# Fitting a minibinder to a Fusobacterium YwqK family antitoxin

Target, a YwqK family antitoxin from Fusobacterium: MKERQIEFFDSIEKSNIIYYKKDSHPFDGLVFYRYPTGEVRERIRYENGIKNGLSLSYYPNGIVSQSSEYRDGLLDGDTIFYYQSGKMKEFIHFSLNEFEGEWVIYYENGELKSRAFFEKGRLNGSKITYYENGKVREILNFQNNLLHGKNIQYYPSGEIQWVHHYSYGELIDDGEF

Starting minibinder, 71 residues: MEKKMTKEELIEKIKEIQEDGDPILILKNLSEEDQKRAIELAEELKKEGKIVGTPAQFGKSEILFPAFLLQ

Co-folded model of the target and the binder:
Amino acid sequence: MKERQIEFFDSIEKSNIIYYKKDSHPFDGLVFYRYPTGEVRERIRYENGIKNGLSLSYYPNGIVSQSSEYRDGLLDGDTIFYYQSGKMKEFIHFSLNEFEGEWVIYYENGELKSRAFFEKGRLNGSKITYYENGKVREILNFQNNLLHGKNIQYYPSGEIQWVHHYSYGELIDDGEF
Amino acid sequence: MEKKMTKEELIEKIKEIQEDGDPILILKNLSEEDQKRAIELAEELKKEGKIVGTPAQFGKSEILFPAFLLQ
Repeated sequence: MKERQIEFFDSIEKSNIIYYKKDSHPFDGLVFYRYPTGEVRERIRYENGIKNGLSLSYYPNGIVSQSSEYRDGLLDGDTIFYYQSGKMKEFIHFSLNEFEGEWVIYYENGELKSRAFFEKGRLNGSKITYYENGKVREILNFQNNLLHGKNIQYYPSGEIQWVHHYSYGELIDDGEF
Repeated sequence: MEKKMTKEELIEKIKEIQEDGDPILILKNLSEEDQKRAIELAEELKKEGKIVGTPAQFGKSEILFPAFLLQ
């Protein structure tokens, strides 16, 4: 089915609900927001006047800068940021406005820069960062947003620089290195 | 007496790290009072629908704050 498409200047917002200015019922379809120079800046999908489905943002040159999935006005699904080259910069998964699953960041050359994992809005497991040469730079271990386990810093060569041990947010001076 | 962090300052910090592609904010060198203040501000912003995320203690004087600025 063909979606209705309107410009932002033809929309109005009443109590956080989007309407086409000539309608009495909430808007269903796409609303376009533009740079002052006329290029599409954002394309936002609404259902019952509330963000729902895929929203896209663009660089002035027309390359997608961000995509986000919404359900009933909440982030739900993937949010992806892109470099101006069109390469993926950052990937975030949300479940109804909560961080959930993987959080991944890339260098512009496509190599992994950082990754983390969330469960029910909280960091769980390892947050790992990398040097541009692909070797691990730092590992931080979390349980429910608290440092827990070994936290390790590496030299660019791959050799360990230091290790610190944590228990539920508190440093344990274990001296293993 | 040092000036307390404001909501606007916290929003700006989240915005800066989000633009750099690493929206896990680490607030460093915080007194115990400043840590509590930062947590309170984050909860207020969350209640206002301006951010996603929950801060947590990160060491003795630091807060780790995975945050995403909502439009």

The site on the target is a largely hydrophobic surface of strands and loops. At the start, binder Phe68 rests against target Leu75, Phe81, Ile92, Phe94 and Phe99, with binder Val52, Pro66 and Leu70 touching parts of the same patch. Binder Pro23 meets target Trp103, and binder Ile24 meets target Leu123 and Lys127. At one edge, the binder loop from Thr54 to Phe58 lies along target Asn145 and Leu147.

All structures and binding outcomes here come from computation, not measurement. Each variant is compared with the template, meaning the best design so far.

## The binder's first helix and the loop after it

Where does Q18M belong: stronger binder, weaker binder or no change? Essentially no change is predicted. Binder position 18 lies in the first helix, and neither glutamine nor methionine keeps a steady contact with the target. A hydrophobic side chain usually helps by burying itself against a partner, and this methionine appears to find none. The template keeps Gln18.

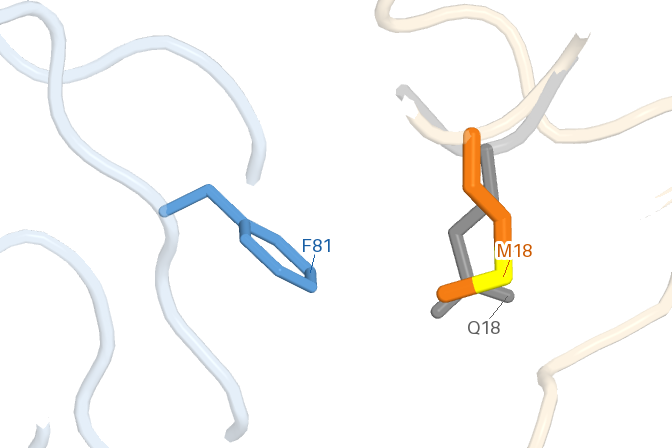
Q18M is shown with target Phe81, with the old side chain in gray, the new one in orange and the target residue in blue. These views use one predicted model apiece and draw its polar contacts as dashes; only those that persist from model to model count as bonds in the text.

Would D22E make this binder better or worse at binding the target? Neither, by prediction. In the loop after the helix, binder Asp22 only grazes target Ile105 and Lys127. The longer glutamate forms a salt bridge with target Lys113, and binder Pro66 gains contact with target Trp103. An exposed ion pair has to compete with water, which may be why the new bridge earns so little. The mutation is not kept.

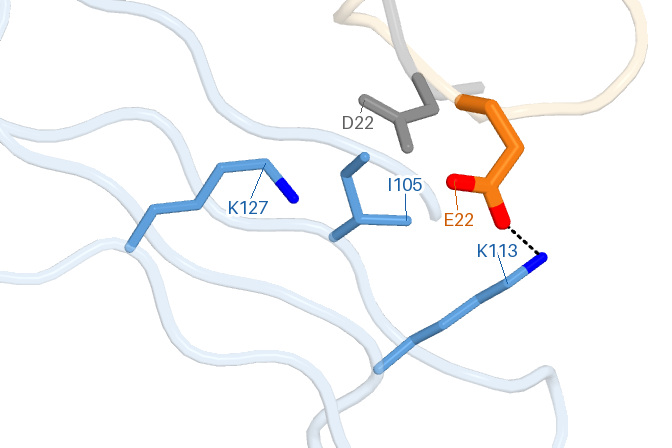
D22E is shown with target Ile105, Lys113 and Lys127.

Is P23I a good idea or a bad idea for binding? A good idea: predicted affinity rises. Binder Pro23, in the same loop, rests only on target Trp103, whereas isoleucine also reaches Phe99 and Phe118. Elsewhere, binder Asp22 settles against target Trp103 and binder Leu70 against target Asn97. The branched hydrocarbon probably fills this aromatic patch more completely, and removing the proline ring may let the loop adjust. This variant becomes the template.

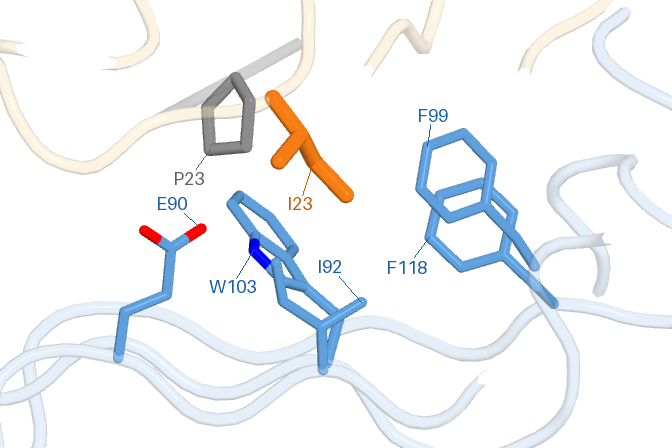
P23I is shown among target Glu90, Ile92, Phe99, Trp103 and Phe118.

## Around target Leu75 and Phe81

Does L70E render the binder less effective? Yes, it is predicted to bind less well. Leu70, in the binder's tail, lies against target Leu75 and Asn97. Glutamate keeps only the Leu75 contact, and binder Val52 loses touch with target Glu98 and Phe99. A carboxylate is a poor partner for leucine, and the mismatch plausibly loosens the neighbouring packing. Leu70 stays.

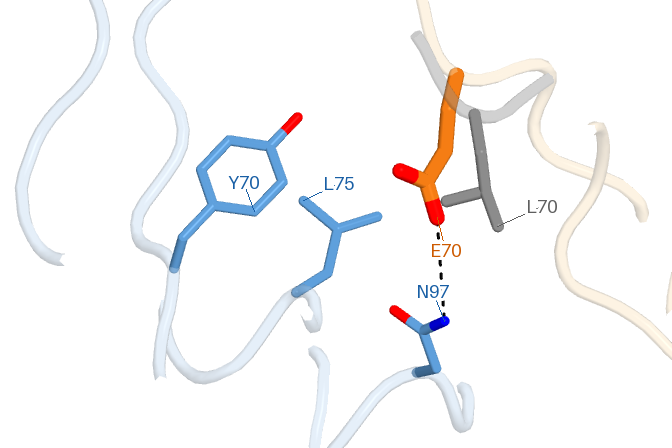
L70E is shown with target Tyr70, Leu75 and Asn97.

What is the verdict on F68Y? Unfavourable, with weaker predicted binding. At this position in the binder's tail, tyrosine still meets target Phe81, Ile92, Phe94 and Phe99, but it loses phenylalanine's contact with Leu75. The only chemical addition is a hydroxyl, which needs both room and a hydrogen-bond partner. This hydrophobic pocket seems to accommodate it poorly, and the template keeps Phe68.

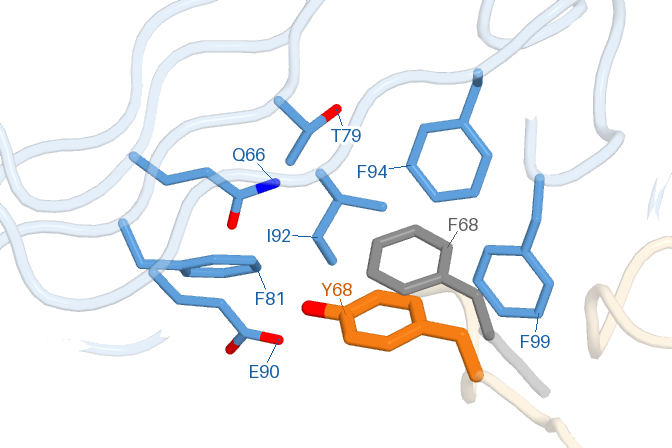
F68Y is shown among target residues including Phe81, Ile92, Phe94 and Phe99.

Does Q18N damage binding to the target? It does not; predicted binding improves. In the current template, Gln18 of the binder's first helix just brushes target Phe81, and the shorter asparagine has no lasting target contact. The contacts do not explain the gain, nor why asparagine helps where methionine makes no difference. Q18N joins P23I in the template.

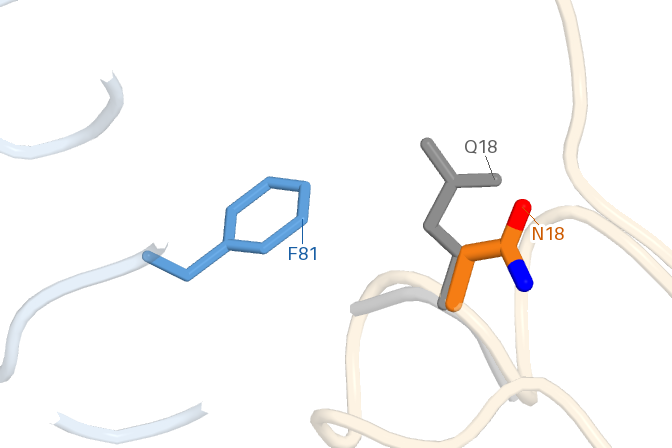
Q18N is shown with target Phe81.

## The loops flanking the binder's second strand

Does A56V give a stronger binder, a weaker binder or no change? A weaker binder is predicted. Binder Ala56 sits in a loop and lightly touches target Asn145. Valine makes fuller contact with that residue, but the backbone hydrogen bond between binder Thr54 and target Asn145 disappears. The bulkier, branched side chain may push the loop out of its preferred position, so more contact need not mean a better fit. Ala56 stays.

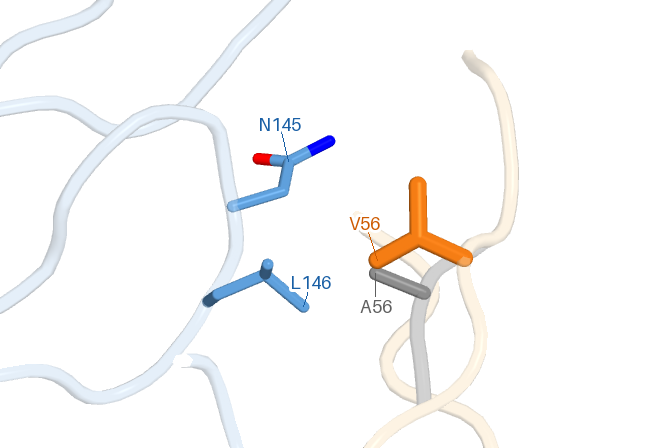
A56V is shown with target Asn145 and Leu146.

Hypothetically, would A67L leave this binder worse at binding the target, or better? Much worse, by prediction. At this binder loop position, alanine and leucine both merely skim target Phe99, so the extra bulk adds no packing. Meanwhile binder Pro66 loses target Leu123, and binder Val52 loses target Glu98. Leucine may distort the segment that presents Pro66 and Phe68, though these contacts only partly explain so large a drop. The template keeps Ala67.

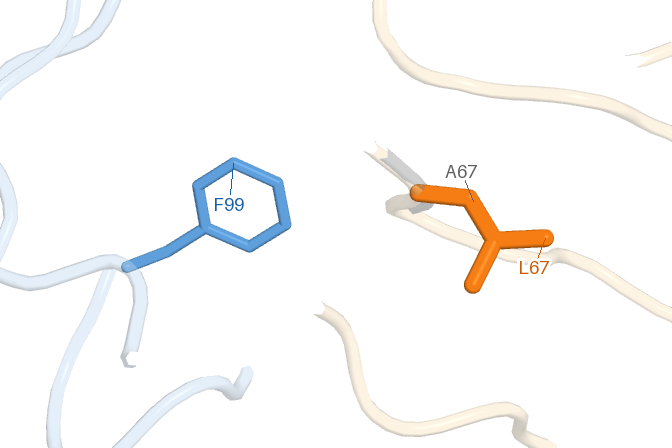
A67L is shown with target Phe99.

Is F58M a good idea or a bad one? Neither, really: predicted binding holds steady. Binder loop residue Phe58 leans on target Leu147, and methionine does the same. A flexible hydrophobic chain apparently serves this edge about as well as an aromatic ring. The template is unchanged.

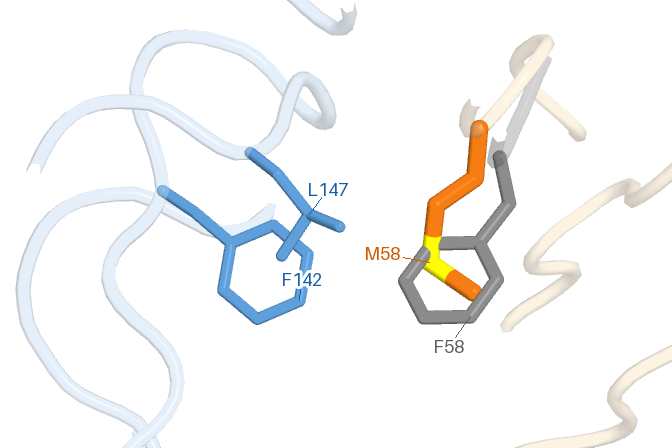
F58M is shown with target Phe142 and Leu147.

## The binder's first strand and the edge at target Leu147

Does I24S/F58M render the binder less effective? No, it is predicted to be more effective. Ile24, in the binder's first strand, contacts target Trp103, Leu123 and Lys127, and serine retains only Trp103. Binder Met58 lightly touches target Leu140 and Leu147, replacing phenylalanine's firmer contact with Leu147.

The stretch before the strand also rearranges. Binder Asp20 gains a backbone hydrogen bond to target Lys89, binder Ile23 trades target Phe118 for Phe81, and binder Asp22 leaves target Trp103 to lie near the like-charged Glu90. Farther off, binder Thr54 loses its backbone hydrogen bond to target Asn145.

Because F58M alone is neutral on the same template, the gain points to I24S, at least in the company of Met58. The smaller residue may give the preceding loop room to settle. Both mutations enter the template.

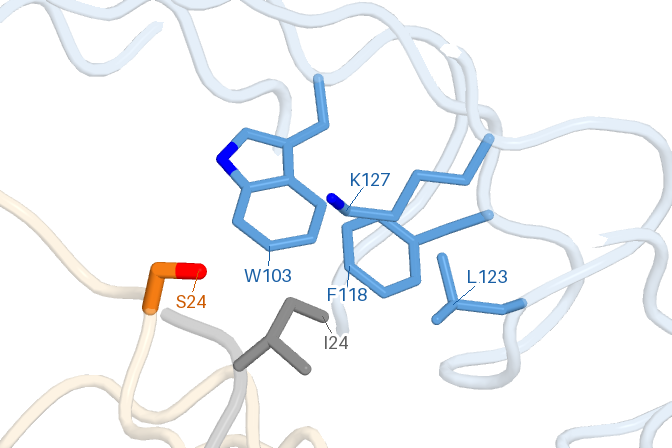
I24S is shown with target Trp103, Phe118, Leu123 and Lys127.

What is the verdict on Q57K? Unfavourable: binding is expected to weaken. Binder loop residue Gln57 makes a backbone-to-backbone hydrogen bond with target Asn145. It also lies against target Leu147 and Gly169 and hydrogen-bonds to their backbones. Lysine keeps only a glancing contact with Leu147.

Although binder Met58 gains packing with target Leu140, the hydrogen bonds from binder Ile23 to target Glu90 and from binder Thr54 to target Asn145 are lost, as is binder Leu64's contact with target Trp103. Glutamine's amide can both donate and accept hydrogen bonds, which probably suits exposed backbone better than lysine's donor-only tip. Gln57 stays.

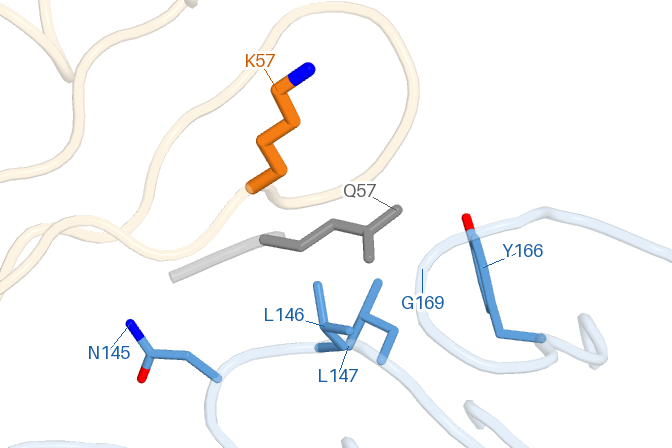
Q57K is shown with target Asn145, Leu146, Leu147, Tyr166 and Gly169.

## Binder loops across the site

Does G21E/L70F damage binding? It does; predicted binding suffers badly. Binder loop residue Gly21 only brushes target Phe81, Lys89 and Glu90. Glutamate hydrogen-bonds to target Tyr83, lies against Lys89 and forms salt bridges with Lys89 and Lys113. In the binder's tail, Phe70 contacts target Leu75, whereas Leu70 contacts Asn97.

The whole binder shifts, and its Met58 gains packing with target Leu147. Binder Asp20 loses its hydrogen bond to target Lys89, binder Ile23 loses target Phe81, and binder Asp22 moves away from target Glu90. The new polar contacts may come at the cost of the overall fit, but neither mutation can be blamed separately. Neither is kept.

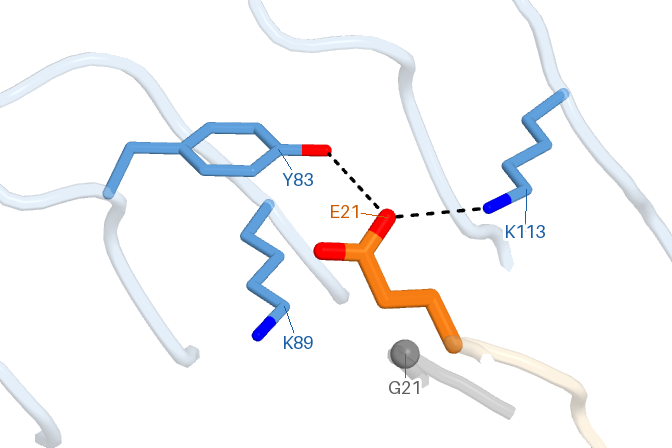
G21E is shown with target Tyr83, Lys89 and Lys113, with the old binder laid onto the new pose.

Where does M58I belong: stronger, weaker or no change? Essentially no change is predicted. Binder Met58 grazes target Leu140 and Leu147, while isoleucine sits against Leu140 and Phe142. Binder Thr54 now bonds to target Asn145 through backbone, but binder Gln57 loses its hydrogen bonds to target Asn145 and Leu147. Better packing and lost polar contacts may roughly cancel. The template keeps Met58.

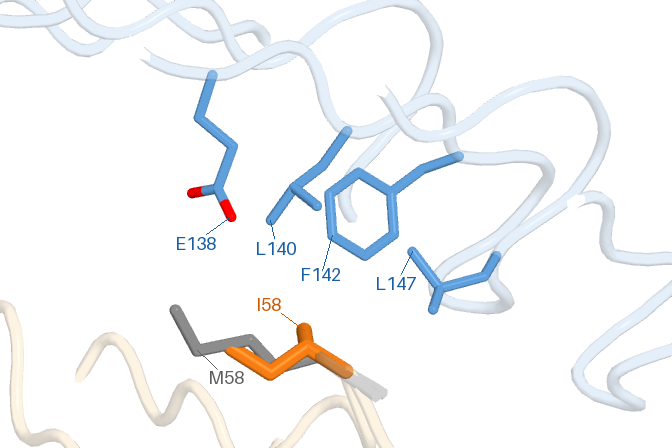
M58I is shown with target Glu138, Leu140, Phe142 and Leu147.

Would F68D make this binder better or worse at binding? Far worse, by prediction. Binder Phe68 nestles among target Leu75, Phe81, Phe94 and Phe99. With aspartate, the binder cannot be placed reliably, so there are no new contacts to interpret. The mutation probably both empties the pocket and presents a charge to a nonpolar surface. Phe68 stays.

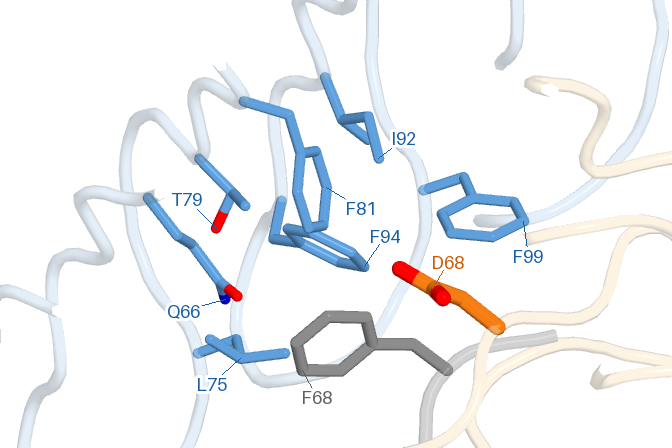
F68D is shown with target residues including Leu75, Phe81, Phe94 and Phe99.

Is G21L/F68S a good idea or a bad idea? A bad idea: predicted binding drops sharply. Binder Leu21 rests on target Lys89 and Ile105, in place of glycine's faint contacts, while binder Ser68 keeps only target Phe99 from the pocket. The binder shifts, losing the Asp20 bond to target Lys89 and the Ile23 contact with target Phe81. Its Asp22 leaves target Glu90 for a salt bridge with Lys127, its Ile23 regains target Phe118, and its Thr54 regains the backbone bond to target Asn145.

Losing the ring is the likelier cause, given the other variants at position 68, but this pair does not isolate it. Neither mutation is kept.

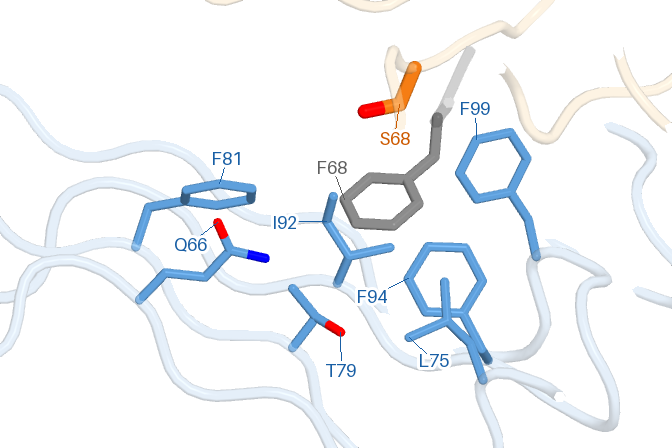
F68S is shown with target residues including Leu75, Phe81, Phe94 and Phe99.

Does D22Y render the binder less effective? Yes, weaker binding is predicted. Binder loop residue Asp22 lies close to target Glu90, and tyrosine removes that pairing of like charges and rests against target Lys89. This looks helpful, so the contacts do not explain the loss. Since glutamate is tolerated on an earlier template, the loop may prefer an acidic side chain to a bulky ring. Asp22 stays.

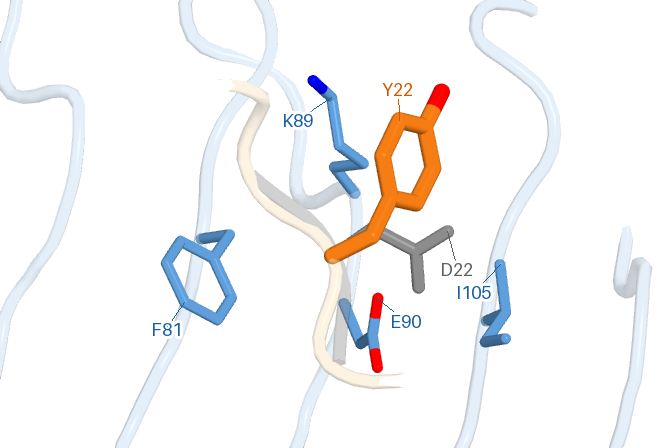
D22Y is shown with target Phe81, Lys89, Glu90 and Ile105.

## The whole interface

The best design carries Q18N/P23I/I24S/F58M: MEKKMTKEELIEKIKEINEDGDISLILKNLSEEDQKRAIELAEELKKEGKIVGTPAQMGKSEILFPAFLLQ

It is predicted to bind far better than the starting design, and its interface is modelled with confidence.

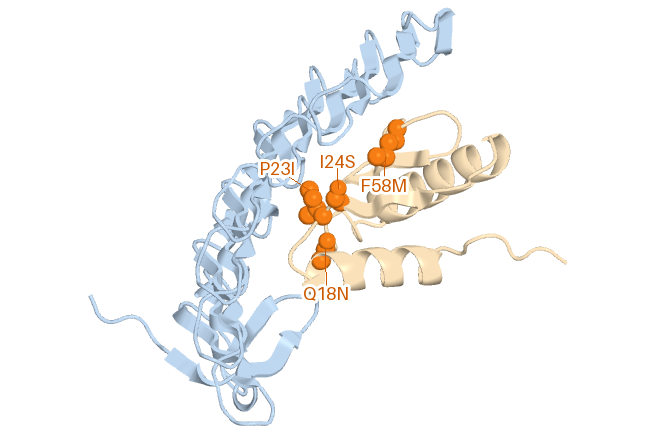
The final complex is shown with the target in pale blue, the binder in pale orange and the side chains that differ from the start as orange spheres.

The predictions favour a binder that covers the target's aromatic surface with well-fitted hydrophobic side chains. Binder position 68 wants phenylalanine against target Leu75, Phe81, Phe94 and Phe99, and even an added hydroxyl costs something. Position 23 favours isoleucine over proline, ending up against target Phe81, Ile92, Phe99 and Trp103, with a small serine beside it at 24. Binder Val52, Leu64 and Pro66 complete this surface, though no variant tests them.

At the edge, the predictions favour glutamine at binder position 57 to engage the target's backbone, while 58 accepts phenylalanine, methionine or isoleucine. Asparagine is favoured at 18 for no evident structural reason.

They argue against extra bulk at binder Ala56 and Ala67, acidic residues at 68 and 70, lysine at 57 and tyrosine at 22. Keeping Gly21 is the cautious choice, although its replacements appear only in pairs. Neither new salt bridges nor added contacts reliably improve predicted binding, so each mutation is best judged by what it does to the fit of the whole interface.